A binder at this site on the FAS1 domain of Drosophila Fasciclin-1 faces mixed chemistry: exposed hydrophobic side chains lie among charged residues and backbone groups that need hydrogen-bond partners. Every binding outcome here is a prediction drawn from modeled structures of the complex, with nothing measured.

Target sequence: YTTVLGKLESDPMMSDTYKMGKFSHFNDQLNNTQRRFTYFVPRDKGWQKTELDYPSAHKKLFMADFSYHSKSILERHLAISDKEYTMKDLVKFSQESGSVILPTFRDSLSIRVEEEAGRYVIIWNYKKINVYRPDVECTNGIIHVIDYPL

Starting nanobody: QVQLVESGGGLVQPGGSLRLSCAASGFPLYNNYITWVRQAPGKGPEWIAVIVGPATVTRTDSTKGRFTISRDNAKNTLYLQMTSLKPEDTALYYCAKIPNLRGGIEYRGPGTQVTVSS

Backbone model:
């Protein structure tokens, strides 16, 4: 296995997320092996959907002049803690507490995760976001590839 | 009314152990960022660890492996288990409610003194 950063760099499905993090210097933290990351990574098709829905906002995400905005968006996708969390962990915590509160660098991430017909769904701000590829193991964390940005 | 009250401090010899408690009232600990902070004479505050939901975040390397943050949700009480204590761990220890990992302190307790000396 590779680090979270190594996985982002090598997987073409996550190319846009890698690019956003590189331009904004958000990715610099992702090789740290003293932290455990749970990273909800929108696949490129998810970012492409934002281009259709919000073309002006989407264009700004990939411009260097708006790097603080891009970094802020990525920060709410990255939970940082002493452990990483699988989708099963998140379903369990959701069942026990109604929602999962995860620490991020900016604000807490409050989500509910449900399993429906063998698939995982993240509920965030009343939106349902399908998990495309759960539980991608890395040496310093775990990636959950999602269909749409948080 | 929000209240945080620490206990369990005292005088201990080097190599010893203590468990600090922080009883919270007026809000549930689970849904909030809660931290242990220590303040030694002549030094700035040092953030030891944060707990929120199921997650812990260790903030200082000097206590890594020796200090453990935990929470009992039923008692609404935060703990700091300290082992292998050293003279440099001598400080006022307090728990605090904070808004996020970047933020300052919203509420804190009065603290409990830990003194490590032979």
């Amino acid at each position: 296995y590779t680090t979270v950063l190594g996985k982002l760099e090598s997987d073409p499905m996550m190319s846009d997320t890698y690019k956003m993090g590189k331009f904004s210097h958000f990715n610099d933290q992702l090789n740290n092996t003293q932290r455990r990351f749970t990273y909800f990574v929108p696949r490129d098709k998810g970012w492409q959907k934002t281009e259709l829905d919000y073309p002006s906002a989407h264009k700004k995400l990939f411009m260097a002049d708006f790097s603080y905005h891009s970094k802020s968006i990525l920060e709410r996708h990255l939970a940082i803690s002493d452990k990483e969390y699988t989708m099963k962990d998140l379903v369990k915590f959701s069942q026990e507490s109604g929602s999962v509160i995860l620490p991020t660098f900016r604000d807490s991430l409050s989500i509910r995760v449900e399993e429906e017909a063998g698939r995982y769904v993240i509920i965030w701000n009343y939106k349902k976001i399908n998990v495309y590829r759960p539980d991608v193991e890395c040496t310093n964390g775990i990636i959950h590839v999602i269909d749409y940005p948080l | 009314q929000v209240q945080l009250v620490e206990s369990g401090g005292g005088l201990v010899q080097p190599g010893g152990s203590l468990r600090l408690s922080c009883a919270a009232s007026g809000f549930p600990l689970y849904n909030n960022y809660i931290t242990w902070v220590r303040q030694a004479p002549g030094k700035g505050p040092e953030w030891i660890a944060v707990i929120v939901g199921p997650a812990t975040v260790t903030r200082t390397d000097s206590t890594k492996g020796r200090f453990t943050i935990s929470r009992d949700n039923a008692k609404n009480t935060l703990y700091l288990q300290m082992t292998s204590l050293k003279p440099e761990d001598t400080a006022l220890y307090y728990c605090a409610k904070i808004p996020n990992l970047r933020g300052g302190i919203e509420y804190r307790g009065p603290g409990t003194q830990v003194t490590v000396s032979s």

Residues are numbered sequentially along each chain, without an antibody scheme. Initially, the binder's CDR2 spans target Asp82, Tyr85, Phe93 and the strand carrying Ile101 and Pro103. CDR1 meets target Ser97, Pro103 and Ser108, while CDR3 reaches target Phe105 and Glu75. Each round makes swaps in the incumbent, the best binder so far, and is judged against it.

What happens with methionine in place of Pro54 and tryptophan in place of Thr58?

Result: The design is predicted to bind far worse. In the incumbent's CDR2, Pro54 rests on target Phe93 and Val100, and Thr58 hydrogen-bonds to target Asp82. The larger replacements may not fit, but the model cannot place this variant reliably, and neither swap can be blamed alone. Both are dropped.

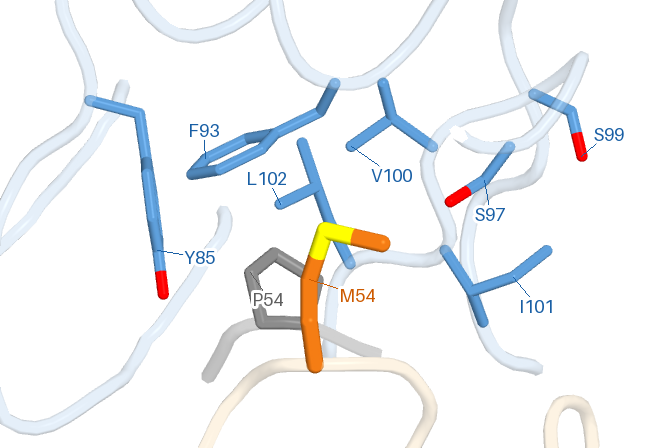
Methionine in place of Pro54 near target Tyr85, Phe93 and Val100, with the old side chain gray, the new one orange and the target blue. These views use one predicted model apiece and draw its polar contacts as dashes; the description keeps to bonds found in a majority of the models.

How does CDR2 fare with leucine in place of Val52 and histidine in place of Pro54?

Result: The calculation favors the pair, which becomes the incumbent. Leucine keeps valine's contacts with target Ile101 and Pro103 and extends to Leu102 and Ser108. Histidine stays against target Phe93, trading the Val100 contact and a backbone hydrogen bond to Tyr85 for a bond to Glu96. Fuller packing, the polar ring or both could be responsible.

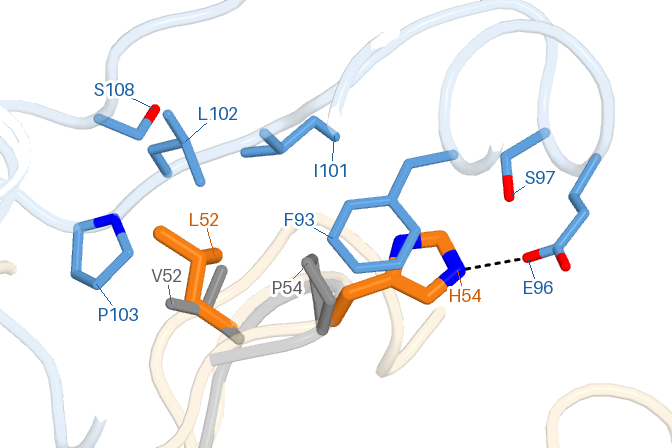
Leucine in place of Val52 and histidine in place of Pro54, with target Phe93, Glu96, Ile101 and Pro103.

What does phenylalanine in place of Tyr30 do?

Result: It is expected to help, and is carried forward. Either CDR1 ring lies against target Ile101, so shedding the hydroxyl plausibly suits that nonpolar neighbor. The benefit could also be indirect, since binder His54 gains hydrogen bonds to target Tyr85 and Ser97.

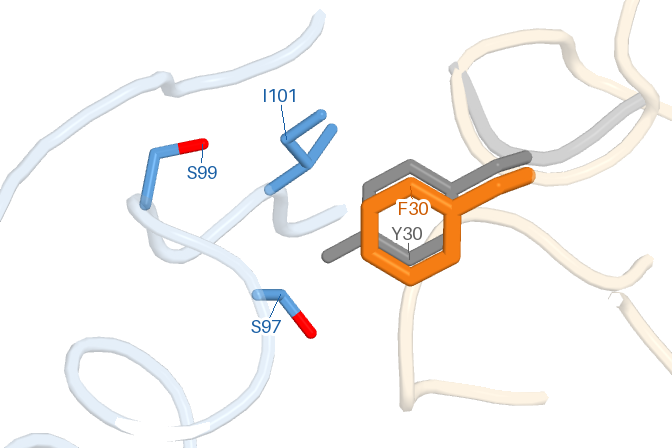
Phenylalanine in place of Tyr30, with target Ser97, Ser99 and Ile101.

In CDR3, what about tyrosine in place of Arg102?

Result: The predicted effect is about neutral, so arginine stays. Arginine lies along target Phe105 and Arg106, whereas tyrosine keeps only Phe105. Binder Leu101 exchanges target Pro103 for Ile80, and binder Tyr33 adds a hydrogen bond to the target backbone. These changes may offset one another.

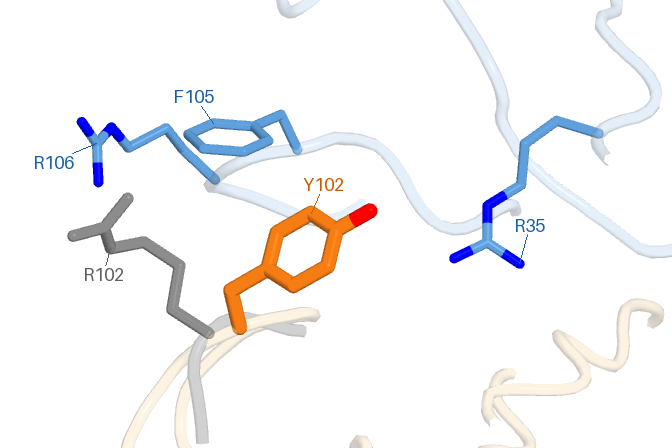
Tyrosine in place of Arg102, with target Arg35, Phe105 and Arg106.

What follows from threonine in place of Asn31, methionine in place of Ile34 and proline in place of Thr56?

Result: By the model, this design is less likely to bind, and it is set aside. The two CDR1 positions have little or no target contact before or after. In CDR2, proline keeps the backbone bond to target Asp82 and adds one to Ser81, but loses threonine's side-chain bond to Asp82. Binder Arg102 also leaves target Phe105. No single cause is isolated.

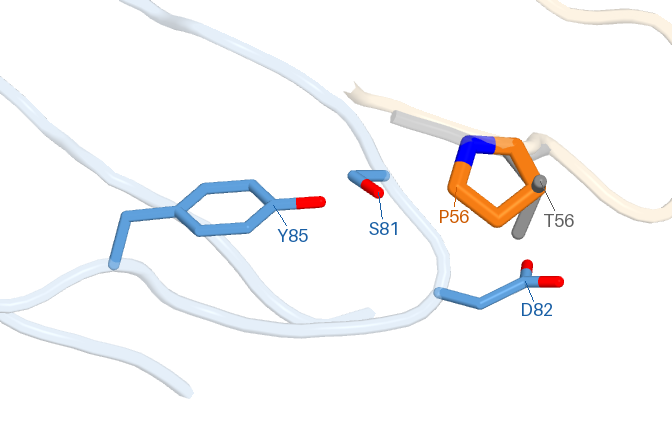
Proline in place of Thr56, with target Ser81, Asp82 and Tyr85.

How does phenylalanine in place of Tyr33 compare?

Result: It is predicted to bind better and joins the incumbent. This CDR1 ring gives up hydrogen bonds to the backbone of target Thr104 and Asp107, but remains on Pro103 and Ser108 and now lies against Asp107. Perhaps the hydroxyl's bonds do not repay the cost of removing it from water in this setting.

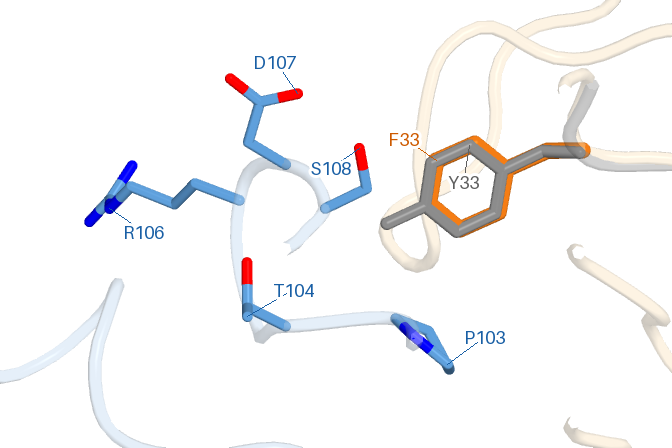
Phenylalanine in place of Tyr33, with target Pro103, Asp107 and Ser108.

What comes of proline in place of His54 with aspartate in place of Arg102?

Result: The predicted effect is negative, and the incumbent stands. Proline still covers target Phe93 and Val100 but lacks histidine's hydrogen bonds to Ser97 and the Ile101 backbone. Aspartate removes a positive charge close to target Arg106, yet only grazes Phe105. Either loss could outweigh the relief from repulsion.

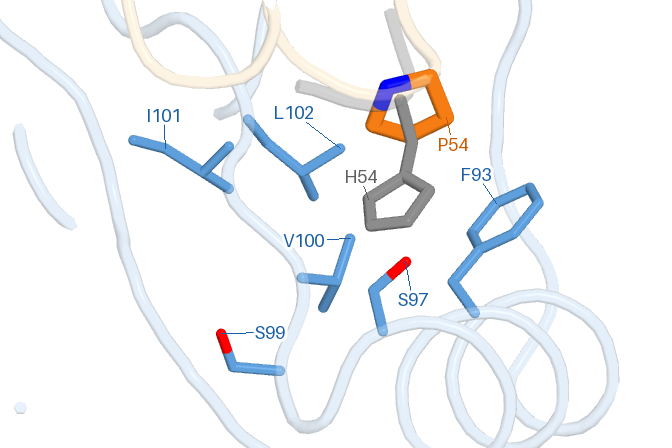
Proline in place of His54, with target Phe93, Ser97 and Ile101.

What about isoleucine in place of Gly53, aspartate in place of Arg59 and tyrosine in place of Asn100?

Result: The calculation strongly disfavors the set, which is discarded. Beforehand, binder Gly53 just brushes target Ile101, binder Arg59 sits near target Arg35, and binder Asn100 skims target Arg106 and Asp107. Aspartate might seem a good partner for an arginine, but no dependable complex emerges. One possibility is that CDR2 needs glycine's small size or backbone freedom.

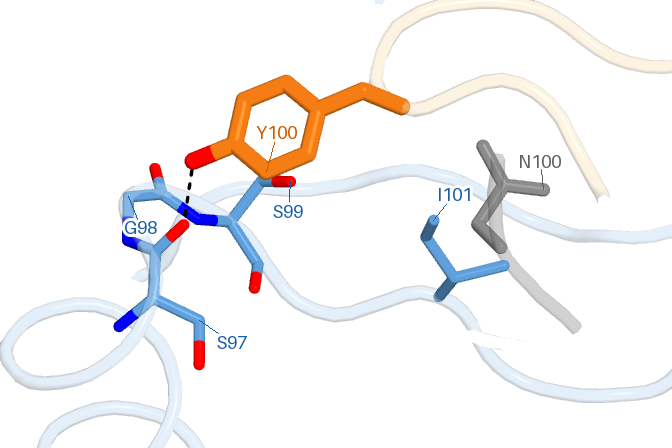
Tyrosine in place of Asn100, with the old binder overlaid on the new pose and target Ser97, Gly98, Ser99 and Ile101 drawn.

How does the binder respond to leucine in place of Gly53, leucine in place of Ala55 and tyrosine in place of Leu101?

Result: The swaps are expected to hurt greatly, and none is kept. Binder Ala55 and Leu101 both touch target Pro103 in the incumbent, while the variant's position is too uncertain to read. All three residues grow, so crowding is plausible. Binder Gly53 is again a suspect, though it is not changed alone.

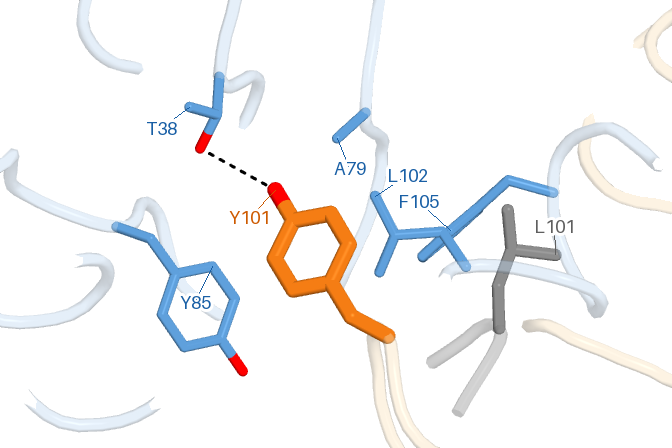
Tyrosine in place of Leu101, with the old binder overlaid on the new pose and target Tyr85, Leu102 and Phe105 drawn.

What happens with valine in place of Leu52 and tyrosine in place of Arg102?

Result: Predicted binding is about the same, leaving the incumbent in place. Valine retains target Ile101 and Pro103 but falls short of Leu102 and Ser108, and tyrosine again holds target Phe105. Leucine's extra reach appears dispensable, at least in this combination.

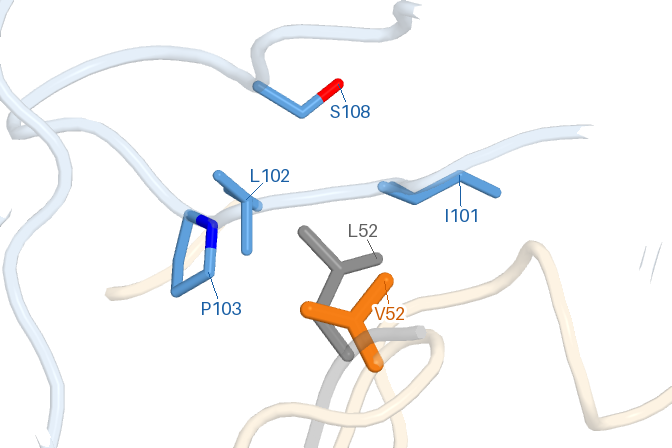
Valine in place of Leu52, with target Ile101, Leu102, Pro103 and Ser108.

What is the effect of tyrosine in place of Phe33, tyrosine in place of His54 and glycine in place of Asn100?

Result: The calculation shows no clear preference, so nothing is adopted. Binder Tyr33 hydrogen-bonds to the backbone of target Thr104. Binder Tyr54 meets target Phe93 and bonds to Glu96 and Ser97, but lacks the backbone bonds to Tyr85 and Ile101. Glycine makes no lasting contact, while binder Arg102 gains a salt bridge to target Glu75. Gains and losses may cancel.

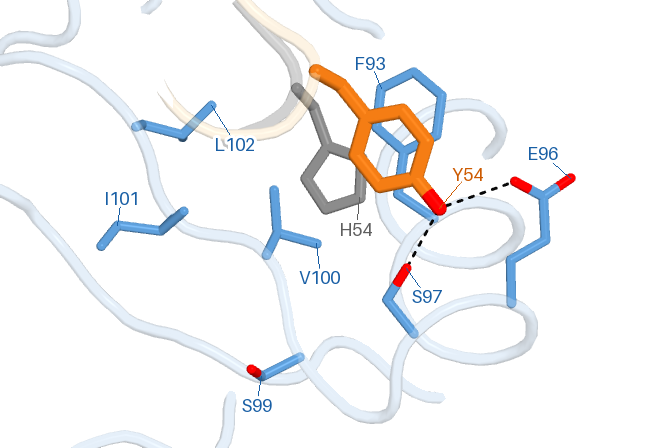
Tyrosine in place of His54, with target Phe93, Glu96 and Ser97.

What follows from threonine in place of Asn31, valine in place of Thr56 and glycine in place of Asn100?

Result: By the model, this design is more likely to bind, and it becomes the incumbent. Binder positions 31 and 100 lose only glancing contacts. Valine, similar in shape to threonine, preserves the backbone bond to target Asp82 without the side-chain bond. Binder Val57 and Leu101 both gain contact with target Ile80, so added hydrophobic packing may explain the gain, though no one swap can claim it.

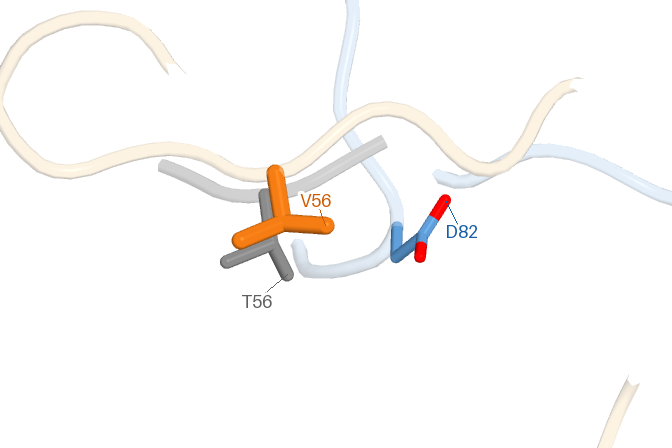
Valine in place of Thr56, with target Asp82.

How does valine in place of Arg102 fare?

Result: The predicted effect is roughly neutral, and arginine remains. In this incumbent, arginine forms a salt bridge with target Glu75, hydrogen-bonds to the Phe105 backbone and leans on that residue. Valine keeps only the packing, suggesting that the polar links add little net benefit or that shifts elsewhere compensate.

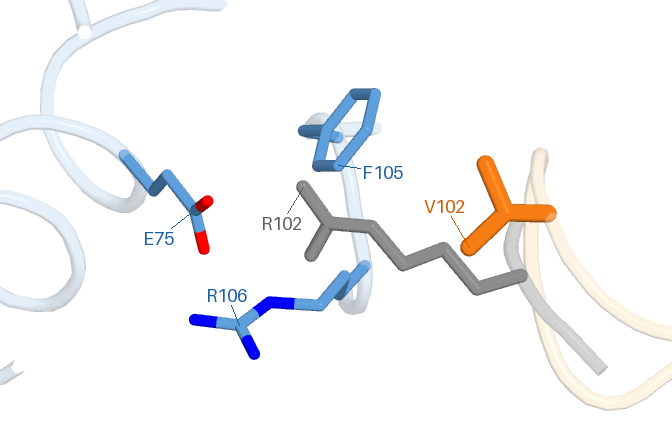
Valine in place of Arg102, with target Glu75, Phe105 and Arg106.

What does isoleucine in place of Val57 do?

Result: It is expected neither to help nor to hurt, so valine stays. The longer CDR2 side chain touches target Pro103 as well as Ile80, but binder Leu101 loses contact with both. The two loops may simply be trading the same surface.

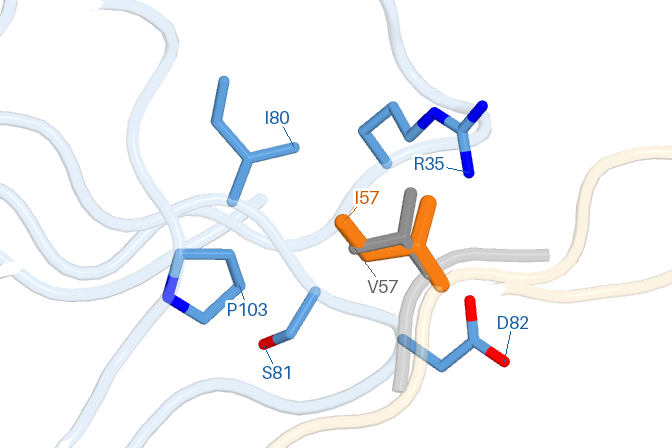
Isoleucine in place of Val57, with target Ile80, Ser81 and Pro103.

What about tyrosine in place of Phe33, on its own?

Result: The variant is predicted to bind about as well and is not adopted. Tyrosine bonds to the backbone of target Thr104 and Asp107 while losing contact with Ser108. Phenylalanine's earlier advantage therefore seems to depend on the surrounding design, for reasons the contacts do not settle.

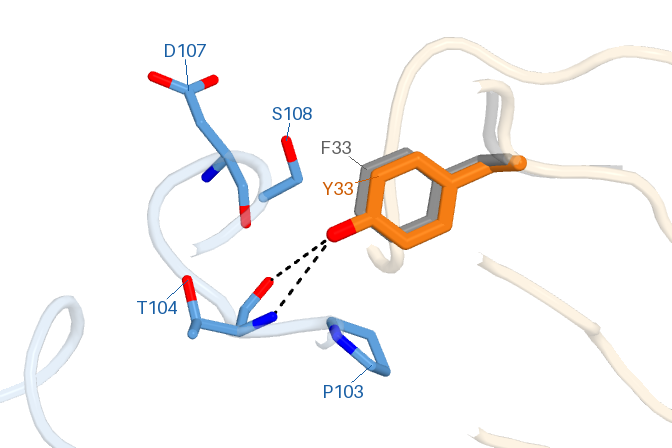
Tyrosine in place of Phe33, with target Pro103, Thr104, Asp107 and Ser108.

The incumbent after this round is the best design overall, carrying Phe30, Thr31, Phe33, Leu52, His54, Val56 and Gly100 as its changes. Its interface is modeled with confidence, and it is predicted to bind far better than the start.

Final sequence: QVQLVESGGGLVQPGGSLRLSCAASGFPLFTNFITWVRQAPGKGPEWIAVILGHAVVTRTDSTKGRFTISRDNAKNTLYLQMTSLKPEDTALYYCAKIPGLRGGIEYRGPGTQVTVSS

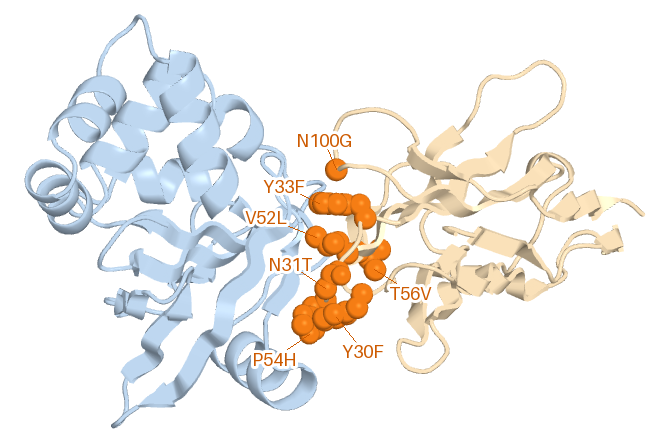
The whole final complex, with the target pale blue, the binder pale orange and side chains that differ from the start as orange spheres.

For this target, the predictions favor hydrophobic cover over its Ile101, Pro103 and Ile80. The binder supplies this with phenylalanine at 30, an aromatic ring at 33, where phenylalanine matches or beats tyrosine, and aliphatic side chains at 52, 57 and 101. At binder position 54, they favor designs with a polar ring that can lie on target Phe93 and hydrogen-bond nearby. Target Asp82 is held by the backbone of binder residue 56 and by binder Thr58. At binder position 102, reaching target Phe105 seems to matter more than charge, with arginine, tyrosine and valine all tolerated.

The predictions most strongly disfavor combinations that add bulk at binder Gly53, or that pair methionine at 54 with tryptophan at 58. Sets containing proline at 56, or proline at 54 with aspartate at 102, also fall behind. These warnings all come from grouped swaps, so they apply most firmly to the combinations.